# Antibody mutations against an archaeal zinc ribbon protein

Target, a putative zinc ribbon domain-containing protein from Archaea: MTVKTCQSCGMPMESPAHHACGDEKSPYCVHCTTPNGVLKSREQIREQLIRFHMESLGMTREEAEEKTDEHMAKMPEWQEE

Starting antibody Fv: VH: QVQLVQSGAEVKKPGSSVKVSCKASGGSLKYTYVSWVRQAPGQGLEWMGWILVRNGKTNYAQKFQGRVIITADESSNTAYMELNSLKSEDTAVYYCAKNNLDLDSPYYLYNLNILDIWGQGTMVTVSS VL: DIVLTQTPLSLPVSLGDQASISCRSSQSLVDSSGFTNLHWYLQKPGQSPKLLIYKVSNRASGVPDRFSGSGSGTDFTLKISRVEAEDLGVYFCSQSNIKYPPTFGAGTKLELK

Backbone model:
């Protein structure tokens, strides 16, 4: 089976528990959605990813903002058409 | 791809210190964790600590707290492990190891805690 | 600390055999994101450890499909469907997260009978 990734943040969703509300059909992960499965705002997800870059990769806020914006631009949910 | 090349074997007396280097080529250590893991002859693997190179944050195994110092120099792309107050039981091969980070991959954030790339090891012998 | 218990500690085989190695954790290896941080390494004689399987069942790059990992919670298995000479060595399970300390199993030596 091909592992699906979150269309908002790119998280690999290797089990039902990774998907919003445990729904394998959801294109979003638990971290990008509210407990009811509603996609968070772009601003909330951006801030979440910035903090993740800072904490996990040791980036400064400035580096994390730039890299987060590059990363989000590649995600299906946030791509400009 | 990224390679880790460690400094050469060392023979030390009890009570002295050793500092092992770990130089990366083919990629930057900048946003990665570099761990140090040792293996006594005929024994298993023992994690000693890591450093997050970009900000210098370290975490040491309790057993080595107070004796180990892990550092990194981003500009030379090199990490170091210094072990002080050496004893004969510190005789081991010392490895550096890091996660494989590809910032161009859309999945780069999700496999950060996996030791995929290992140095060749440095034998440190402590004898009187 | 999380203790990983491997069985068997020595596994004599003939080339072409199937092989199965067990790793049991003293507590669940599932992290807050729902990933299970159990990995498998092979250390061939005179070499550094090499990653085979990460997060239970994902094969590392270049690892043949005769290697497979399975398990959940606290019980994990590495299987080799048909042992080749290049597979001989010591297999370690390992657990990791960013909240240390990572730990390793004692190892399973896969050797010719």
């Amino acid at each position: 089976m091909t592992v699906k990734t979150c269309q908002s943040c790119g998280m690999p969703m290797e089990s039902p528990a990774h998907h919003a509300c445990g729904d394998e059909k959801s294109p979003y992960c638990v971290h990008c959605t509210t407990p009811n499965g509603v996609l968070k705002s772009r601003e909330q997800i951006r801030e979440q990813l910035i903090r993740f870059h800072m904490e996990s990769l040791g980036m400064t806020r400035e580096e994390a903002e730039e890299k987060t914006d590059e990363h989000m631009a590649k995600m299906p949910e946030w791509q400009e058409e | 791809q990224v390679q880790l090349v460690q400094s050469g074997a060392e023979v030390k007396k009890p009570g002295s210190s050793v500092k092992v280097s770990c130089k990366a080529s083919g990629g930057s250590l900048k946003y990665t964790y570099v761990s140090w893991v040792r293996q006594a002859p005929g024994q298993g693997l023992e994690w000693m600590g890591w450093i997050l190179v970009r900000n210098g944050k370290t975490n040491y195994a309790q057993k080595f707290q107070g004796r180990v110092i892990i550092t990194a120099d981003e500009s030379s792309n090199t990490a170091y492990m210094e072990l002080n107050s050496l004893k004969s039981e510190d005789t081991a091969v010392y490895y550096c190891a890091k996660n494989n980070l590809d910032l161009d991959s859309p999945y780069y954030l999700y496999n950060l805690n996996i030791l995929d790339i290992w140095g060749q090891g440095t034998m440190v012998t402590v004898s009187s | 600390d999380i203790v990983l218990t491997q069985t068997p500690l020595s596994l004599p085989v003939s080339l072409g055999d199937q092989a199965s190695i067990s790793c049991r954790s003293s507590q669940s290896l599932v992290d807050s994101s729902g990933f299970t941080n159990l990995h498998w390494y092979l250390q061939k004689p005179g070499q550094s450890p090499k990653l085979l399987i990460y997060k239970v069942s994902n094969r590392a790059s270049g690892v043949p499909d005769r290697f497979s990992g399975s398990g959940s919670g606290t019980d994990f298995t590495l299987k080799i469907s048909r042992v080749e000479a290049e597979d001989l060595g010591v297999y370690f399970c390992s657990q990791s997260n960013i909240k240390y300390p990572p730990t390793f199993g004692a190892g399973t030596k896969l050797e010719l009978k």

Antibody residues are marked HC (heavy chain) or LC (light chain) and numbered sequentially along each chain; unmarked residues belong to the target. Every structure and outcome here came from computation, and no affinity was measured.

The site combined a helical surface, including F52, H53, S56, L57, E63 and K67, with a loop running from C9 to E14. CDR-H1 and CDR-H2 gathered around L57, G58 and E63, CDR-L1 met the loop and nearby H18 and H31, and CDR-H3 spanned both regions. This antibody was the first working design.

## Trial 1

Four HC mutations, Y to E at position 31, Y to W at 33, Y to I at 107 and Y to L at 110, sharply reduced predicted binding. No reliable pose emerged. Three of these tyrosines had made hydrogen bonds, and HC E31 may also have been repelled by its predecessor's partner, E63.

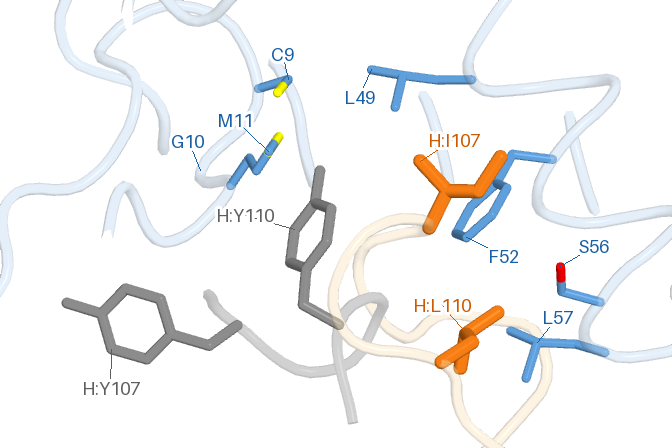
HC Y to I at 107 and Y to L at 110, overlaid on the earlier pose near C9, M11 and F52, with old side chains gray, new ones orange and target residues blue. Here and below, any dashes link polar atoms that lie close in one sampled model; the text goes by what most predictions agree on, which may be fewer bonds.

## Trial 2

HC N to Q at position 55, P to T at 106 and Y to I at 110, with LC G to N at 34, were predicted to be deleterious. The pose shifted. HC Y110 had covered G10 to P12 and hydrogen-bonded to the C9 backbone, whereas isoleucine, which has no hydroxyl, lay against F52, S56 and L57. HC L103 also lost its backbone hydrogen bond to K67.

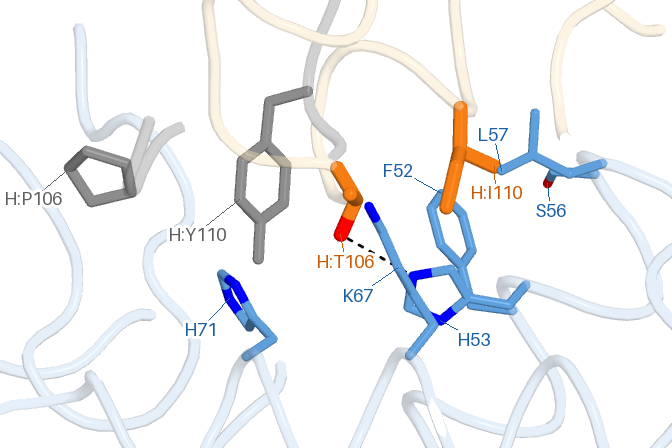
HC Y to I at 110 and P to T at 106 near F52, S56 and L57, with the old binder overlaid on the new pose.

## Trial 3

HC Y to L at position 31, N to H at 55 and Y to L at 108, plus LC S to N at 33, were predicted to destabilize the complex severely. The antibody could not be placed with confidence. The leucines could not reproduce the tyrosines' hydrogen bonds to E63 and H53, but no single mutation could be blamed.

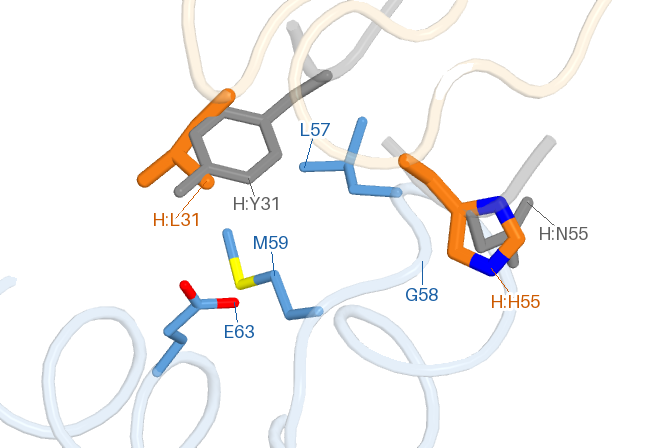
HC Y to L at 31 and N to H at 55 beside L57, G58 and E63.

## Trial 4

Changing HC N to H at position 55, P to F at 106 and L to W at 109, and LC S to T at 33, gave a design far inferior by the score. Its pose was uncertain. HC L109 had fitted against F52 and H53, where tryptophan may have been too bulky.

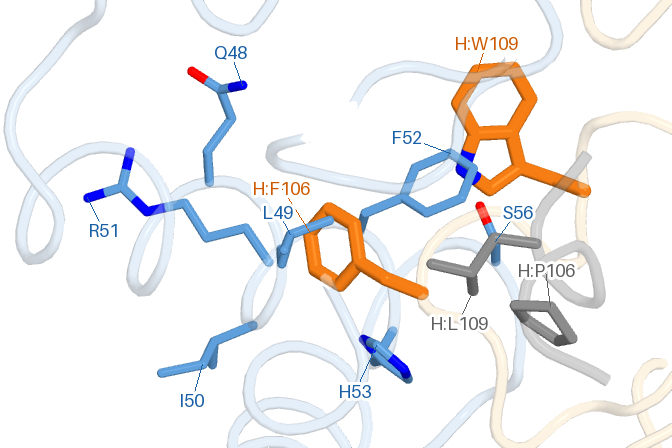
HC L to W at 109 and P to F at 106, overlaid on the earlier pose near L49, F52 and H53.

## Trial 5

With HC P to Y at position 106 and LC I to R at 98, predicted binding was reduced. The proline had only grazed G10 and H71; tyrosine reached C9, H31, Q48 and L49, hydrogen-bonding to Q48. However, HC L52 and HC N55 left G58, and HC Y31 stopped packing against E63, losses that may have outweighed the gain. LC R98 found no stable partner.

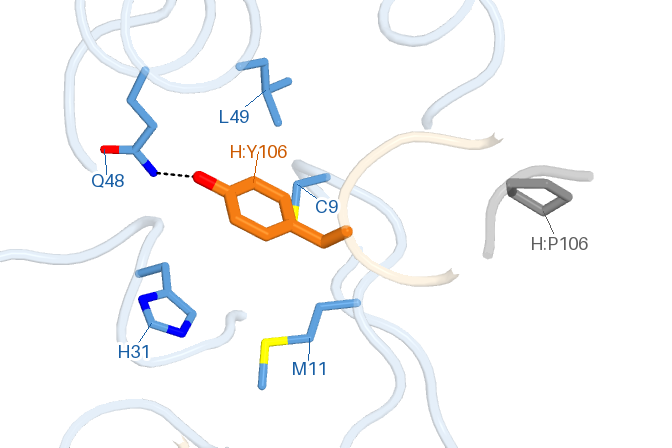
HC P to Y at 106 near C9, H31, Q48 and L49, with the old binder overlaid on the new pose.

## Trial 6

In CDR-H2, HC L to P at position 52 and R to G at 54 were predicted to be strongly deleterious. No dependable pose remained. The leucine had rested on L57 and G58, and the arginine had formed a salt bridge with E63 that glycine could not supply. Both replacements could also have altered the loop's shape.

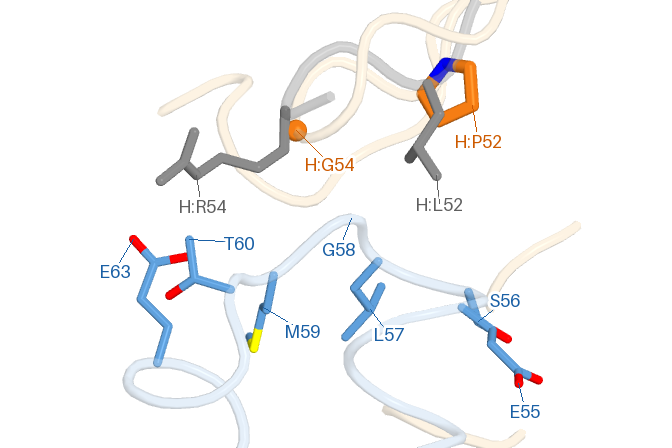
HC R to G at 54 and L to P at 52 beside L57, G58 and E63.

## Trial 7

HC L to V at position 52 and L to Y at 103 greatly reduced predicted binding. The binding mode was unresolved. Valine may have been too short to cover L57 and G58, or the larger tyrosine may have disturbed the backbone hydrogen bond to K67.

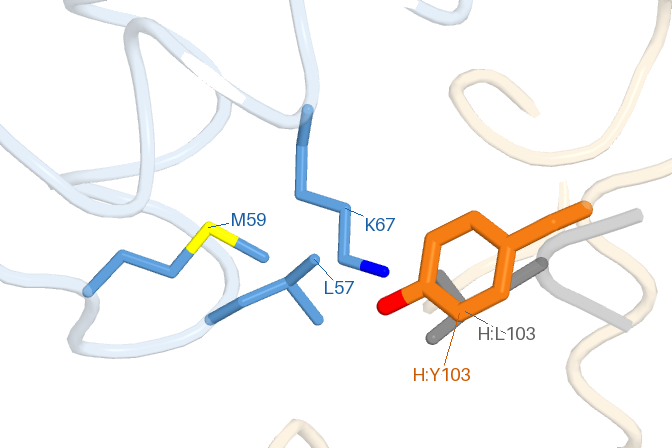
HC L to Y at 103 near L57, M59 and K67.

## Trial 8

HC L to S at position 52 with LC N to H at 58 was inferior by the score. The histidine gained a hydrogen bond to E14, but the small, polar serine lost L57 and scarcely reached G58. HC N55 also left G58, and the HC Y33 hydrogen bond moved from the S56 backbone to that of E55. Lost nonpolar packing plausibly explained the decline.

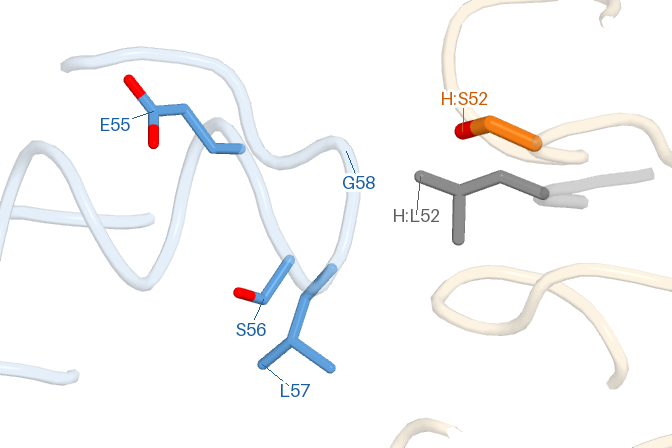
HC L to S at 52 beside S56, L57 and G58.

## Trial 9

HC Y to H at position 31, L to R at 52 and L to R at 103, with LC G to N at 34, were predicted to be highly destabilizing. No credible pose was found. The arginines brought charge to positions that had faced nonpolar L57 and positive K67, both potentially poor matches.

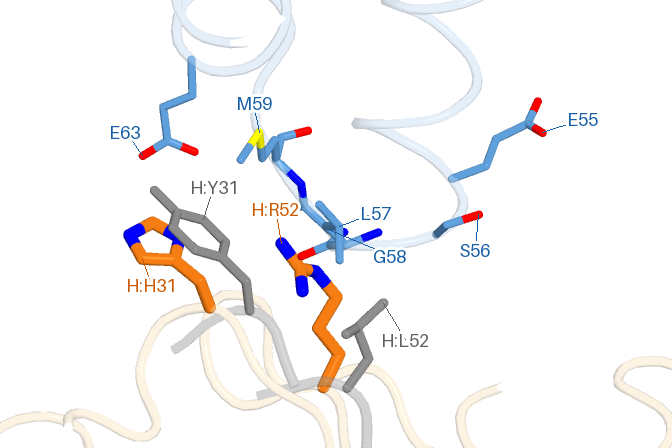
HC L to R at 52 and Y to H at 31, overlaid on the earlier pose near L57, M59 and E63.

## Trial 10

Pairing HC P to Y at position 106 with LC P to G at 102 improved predicted binding, and this became the working design. The tyrosine lay against T5 and M75, and the G58 and E63 contacts lost in trial 5 survived. HC L109 gained L57, HC Y110 traded G10 for F52, and LC I98 reached S56. LC G102 made no lasting contact but may have let CDR-L3 adjust; neither mutation was tested alone.

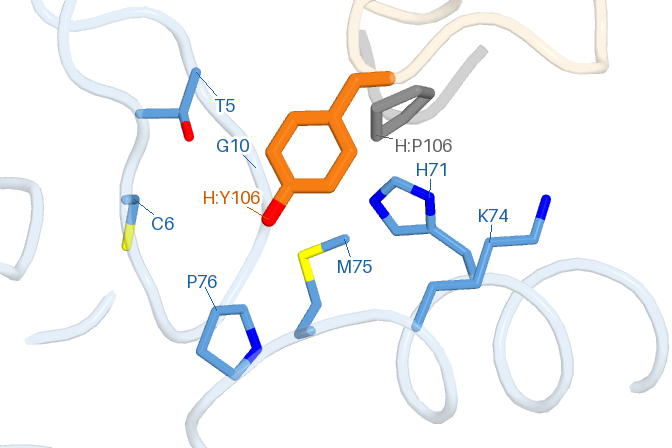
HC P to Y at 106 near T5, H71 and M75.

## Trial 11

HC Y to G at position 107, Y to S at 108 and I to V at 114, with LC N to K at 58, were predicted to be beneficial. All four were carried into the working design.

HC Y108 had touched H53, L57, K67 and H71, yet serine held none of them, and HC G107 only brushed P12. Removing two rings may have made room for HC Y106, which left M75 and gained M11, F52 and H71. LC K58 turned a marginal contact with E14 into a salt bridge, while HC V114 stayed off the interface.

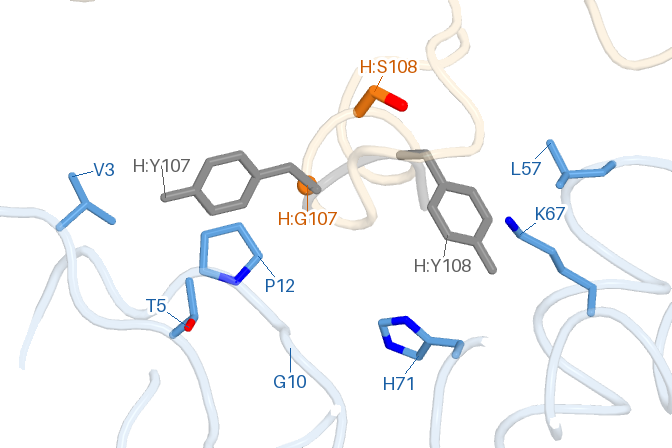
HC Y to S at 108 and Y to G at 107 near P12, L57, K67 and H71.

## Trial 12

HC Y to P at position 106, N to L at 111 and V to I at 114, with LC K to N at 58, were predicted to destabilize the complex. Proline touched only H71 and M75, where tyrosine had bridged loop and helices, and the E14 salt bridge disappeared. HC positions 111 and 114 had no steady contacts, suggesting that the other two mattered more.

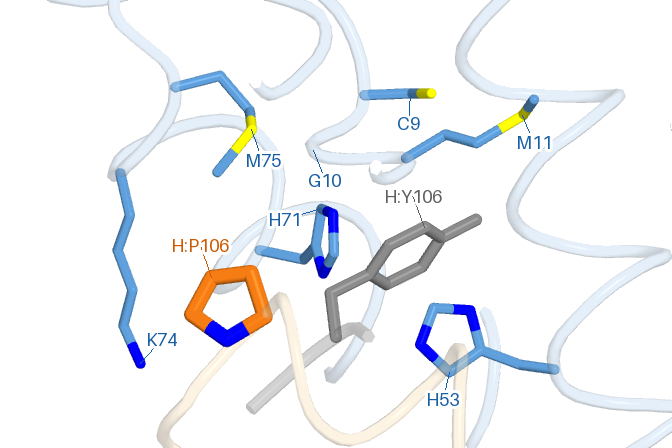
HC Y to P at 106 near C9, M11, H71 and M75.

## Trial 13

Predicted binding fell steeply with HC Y to M at position 31, N to T at 55 and Y to W at 110, plus LC F to N at 35. The pose became unreliable. HC Y110 and LC F35 had both covered M11 and P12, so enlarging one and making the other polar may have spoiled that fit.

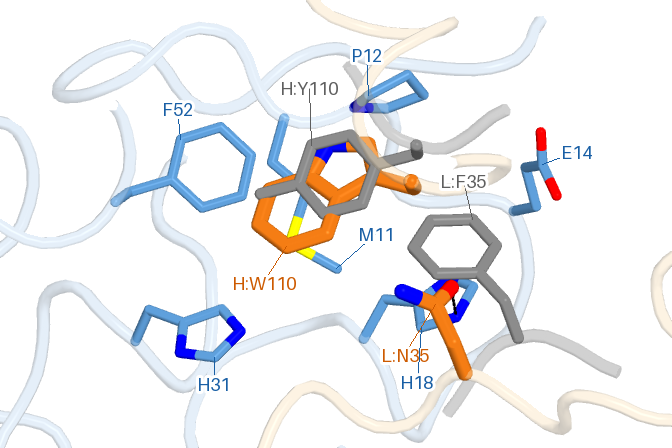
HC Y to W at 110 and LC F to N at 35 near M11, P12 and H18.

## Trial 14

HC L to E at position 101 and LC F to Y at 35 were markedly inferior by the score. The tyrosine kept M11 and H18 and added a hydrogen bond to the P12 backbone. Glutamate, however, lost the leucine's contact with L57, as did HC Y31. Placing a charge beside this hydrophobic residue was the likelier cause.

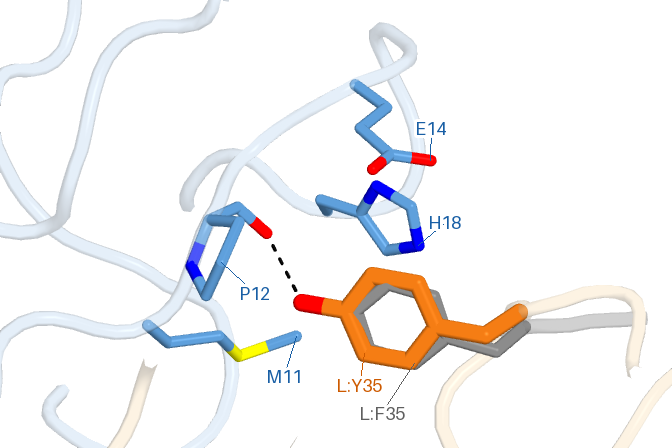
LC F to Y at 35 beside M11, P12, E14 and H18.

## Trial 15

HC Y to R at position 33 and LC I to R at 98 left predicted binding essentially unchanged, and the working design stayed. HC R33 hydrogen-bonded to the E55 backbone instead of that of S56. LC R98 packed against F52 and hydrogen-bonded to S56, perhaps compensating.

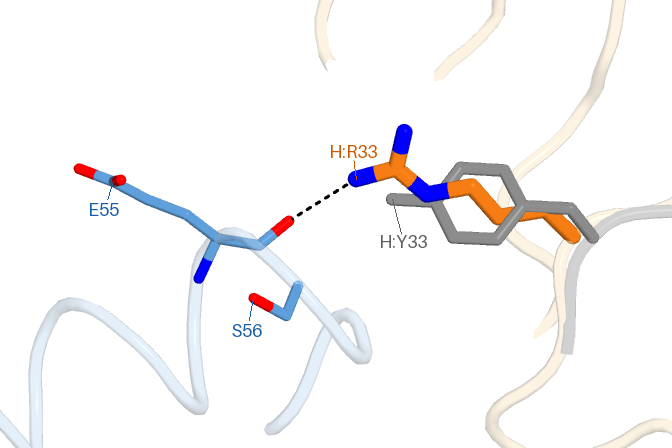
HC Y to R at 33 beside E55 and S56.

## Trial 16

HC Y to N at position 31 and Y to V at 110, with LC F to S at 35 and K to R at 58, were predicted to be severely deleterious. No trustworthy pose resulted. Arginine preserved the positive charge, so the loss of three rings covering L57, M59, M11 and P12 seemed more important.

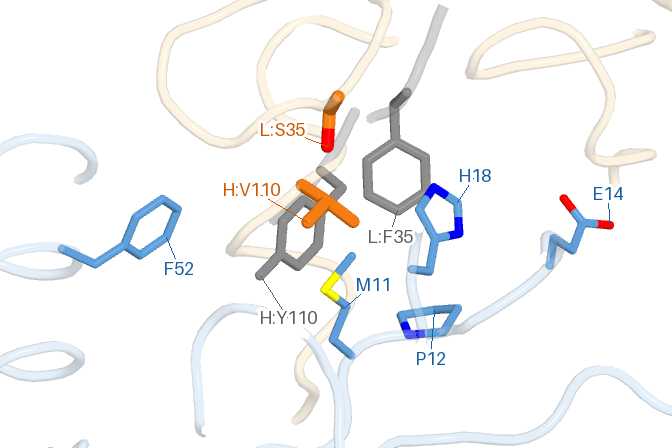
LC F to S at 35 and HC Y to V at 110 near M11, P12 and F52.

## The final design

The best design came from trial 11. It had a confidently modelled interface and was far superior to the start by the score. It carried HC Y106, G107, S108 and V114, and LC K58 and G102.

Final sequence: VH: QVQLVQSGAEVKKPGSSVKVSCKASGGSLKYTYVSWVRQAPGQGLEWMGWILVRNGKTNYAQKFQGRVIITADESSNTAYMELNSLKSEDTAVYYCAKNNLDLDSYGSLYNLNVLDIWGQGTMVTVSS VL: DIVLTQTPLSLPVSLGDQASISCRSSQSLVDSSGFTNLHWYLQKPGQSPKLLIYKVSKRASGVPDRFSGSGSGTDFTLKISRVEAEDLGVYFCSQSNIKYPGTFGAGTKLELK

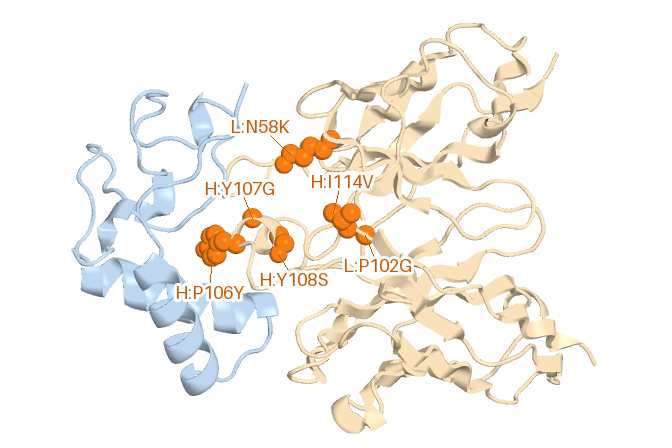
The final complex, with the target pale blue, the binder pale orange and the mutated side chains as orange spheres.

## What this target wants

The predictions favored nonpolar cover for L57, from leucines at HC 52, 101, 109 and 112, and aromatic rings at HC 106, HC 110 and LC 35 over M11, P12 and F52. Small residues at HC 107 and 108 accompanied the broader fit of HC Y106. Around these patches, the favored polar contacts were HC Y31 and HC R54 with E63, LC K58 with E14, LC S33 with H31, and backbone hydrogen bonds from HC L103 to K67 and LC G34 to H18.

Variants that put charge at HC 52 or 101, shrank HC L52, or replaced HC Y31 or HC Y110 all had reduced predicted binding, although each carried other mutations. New hydrogen bonds did not rescue designs that lost packing around L57 and G58.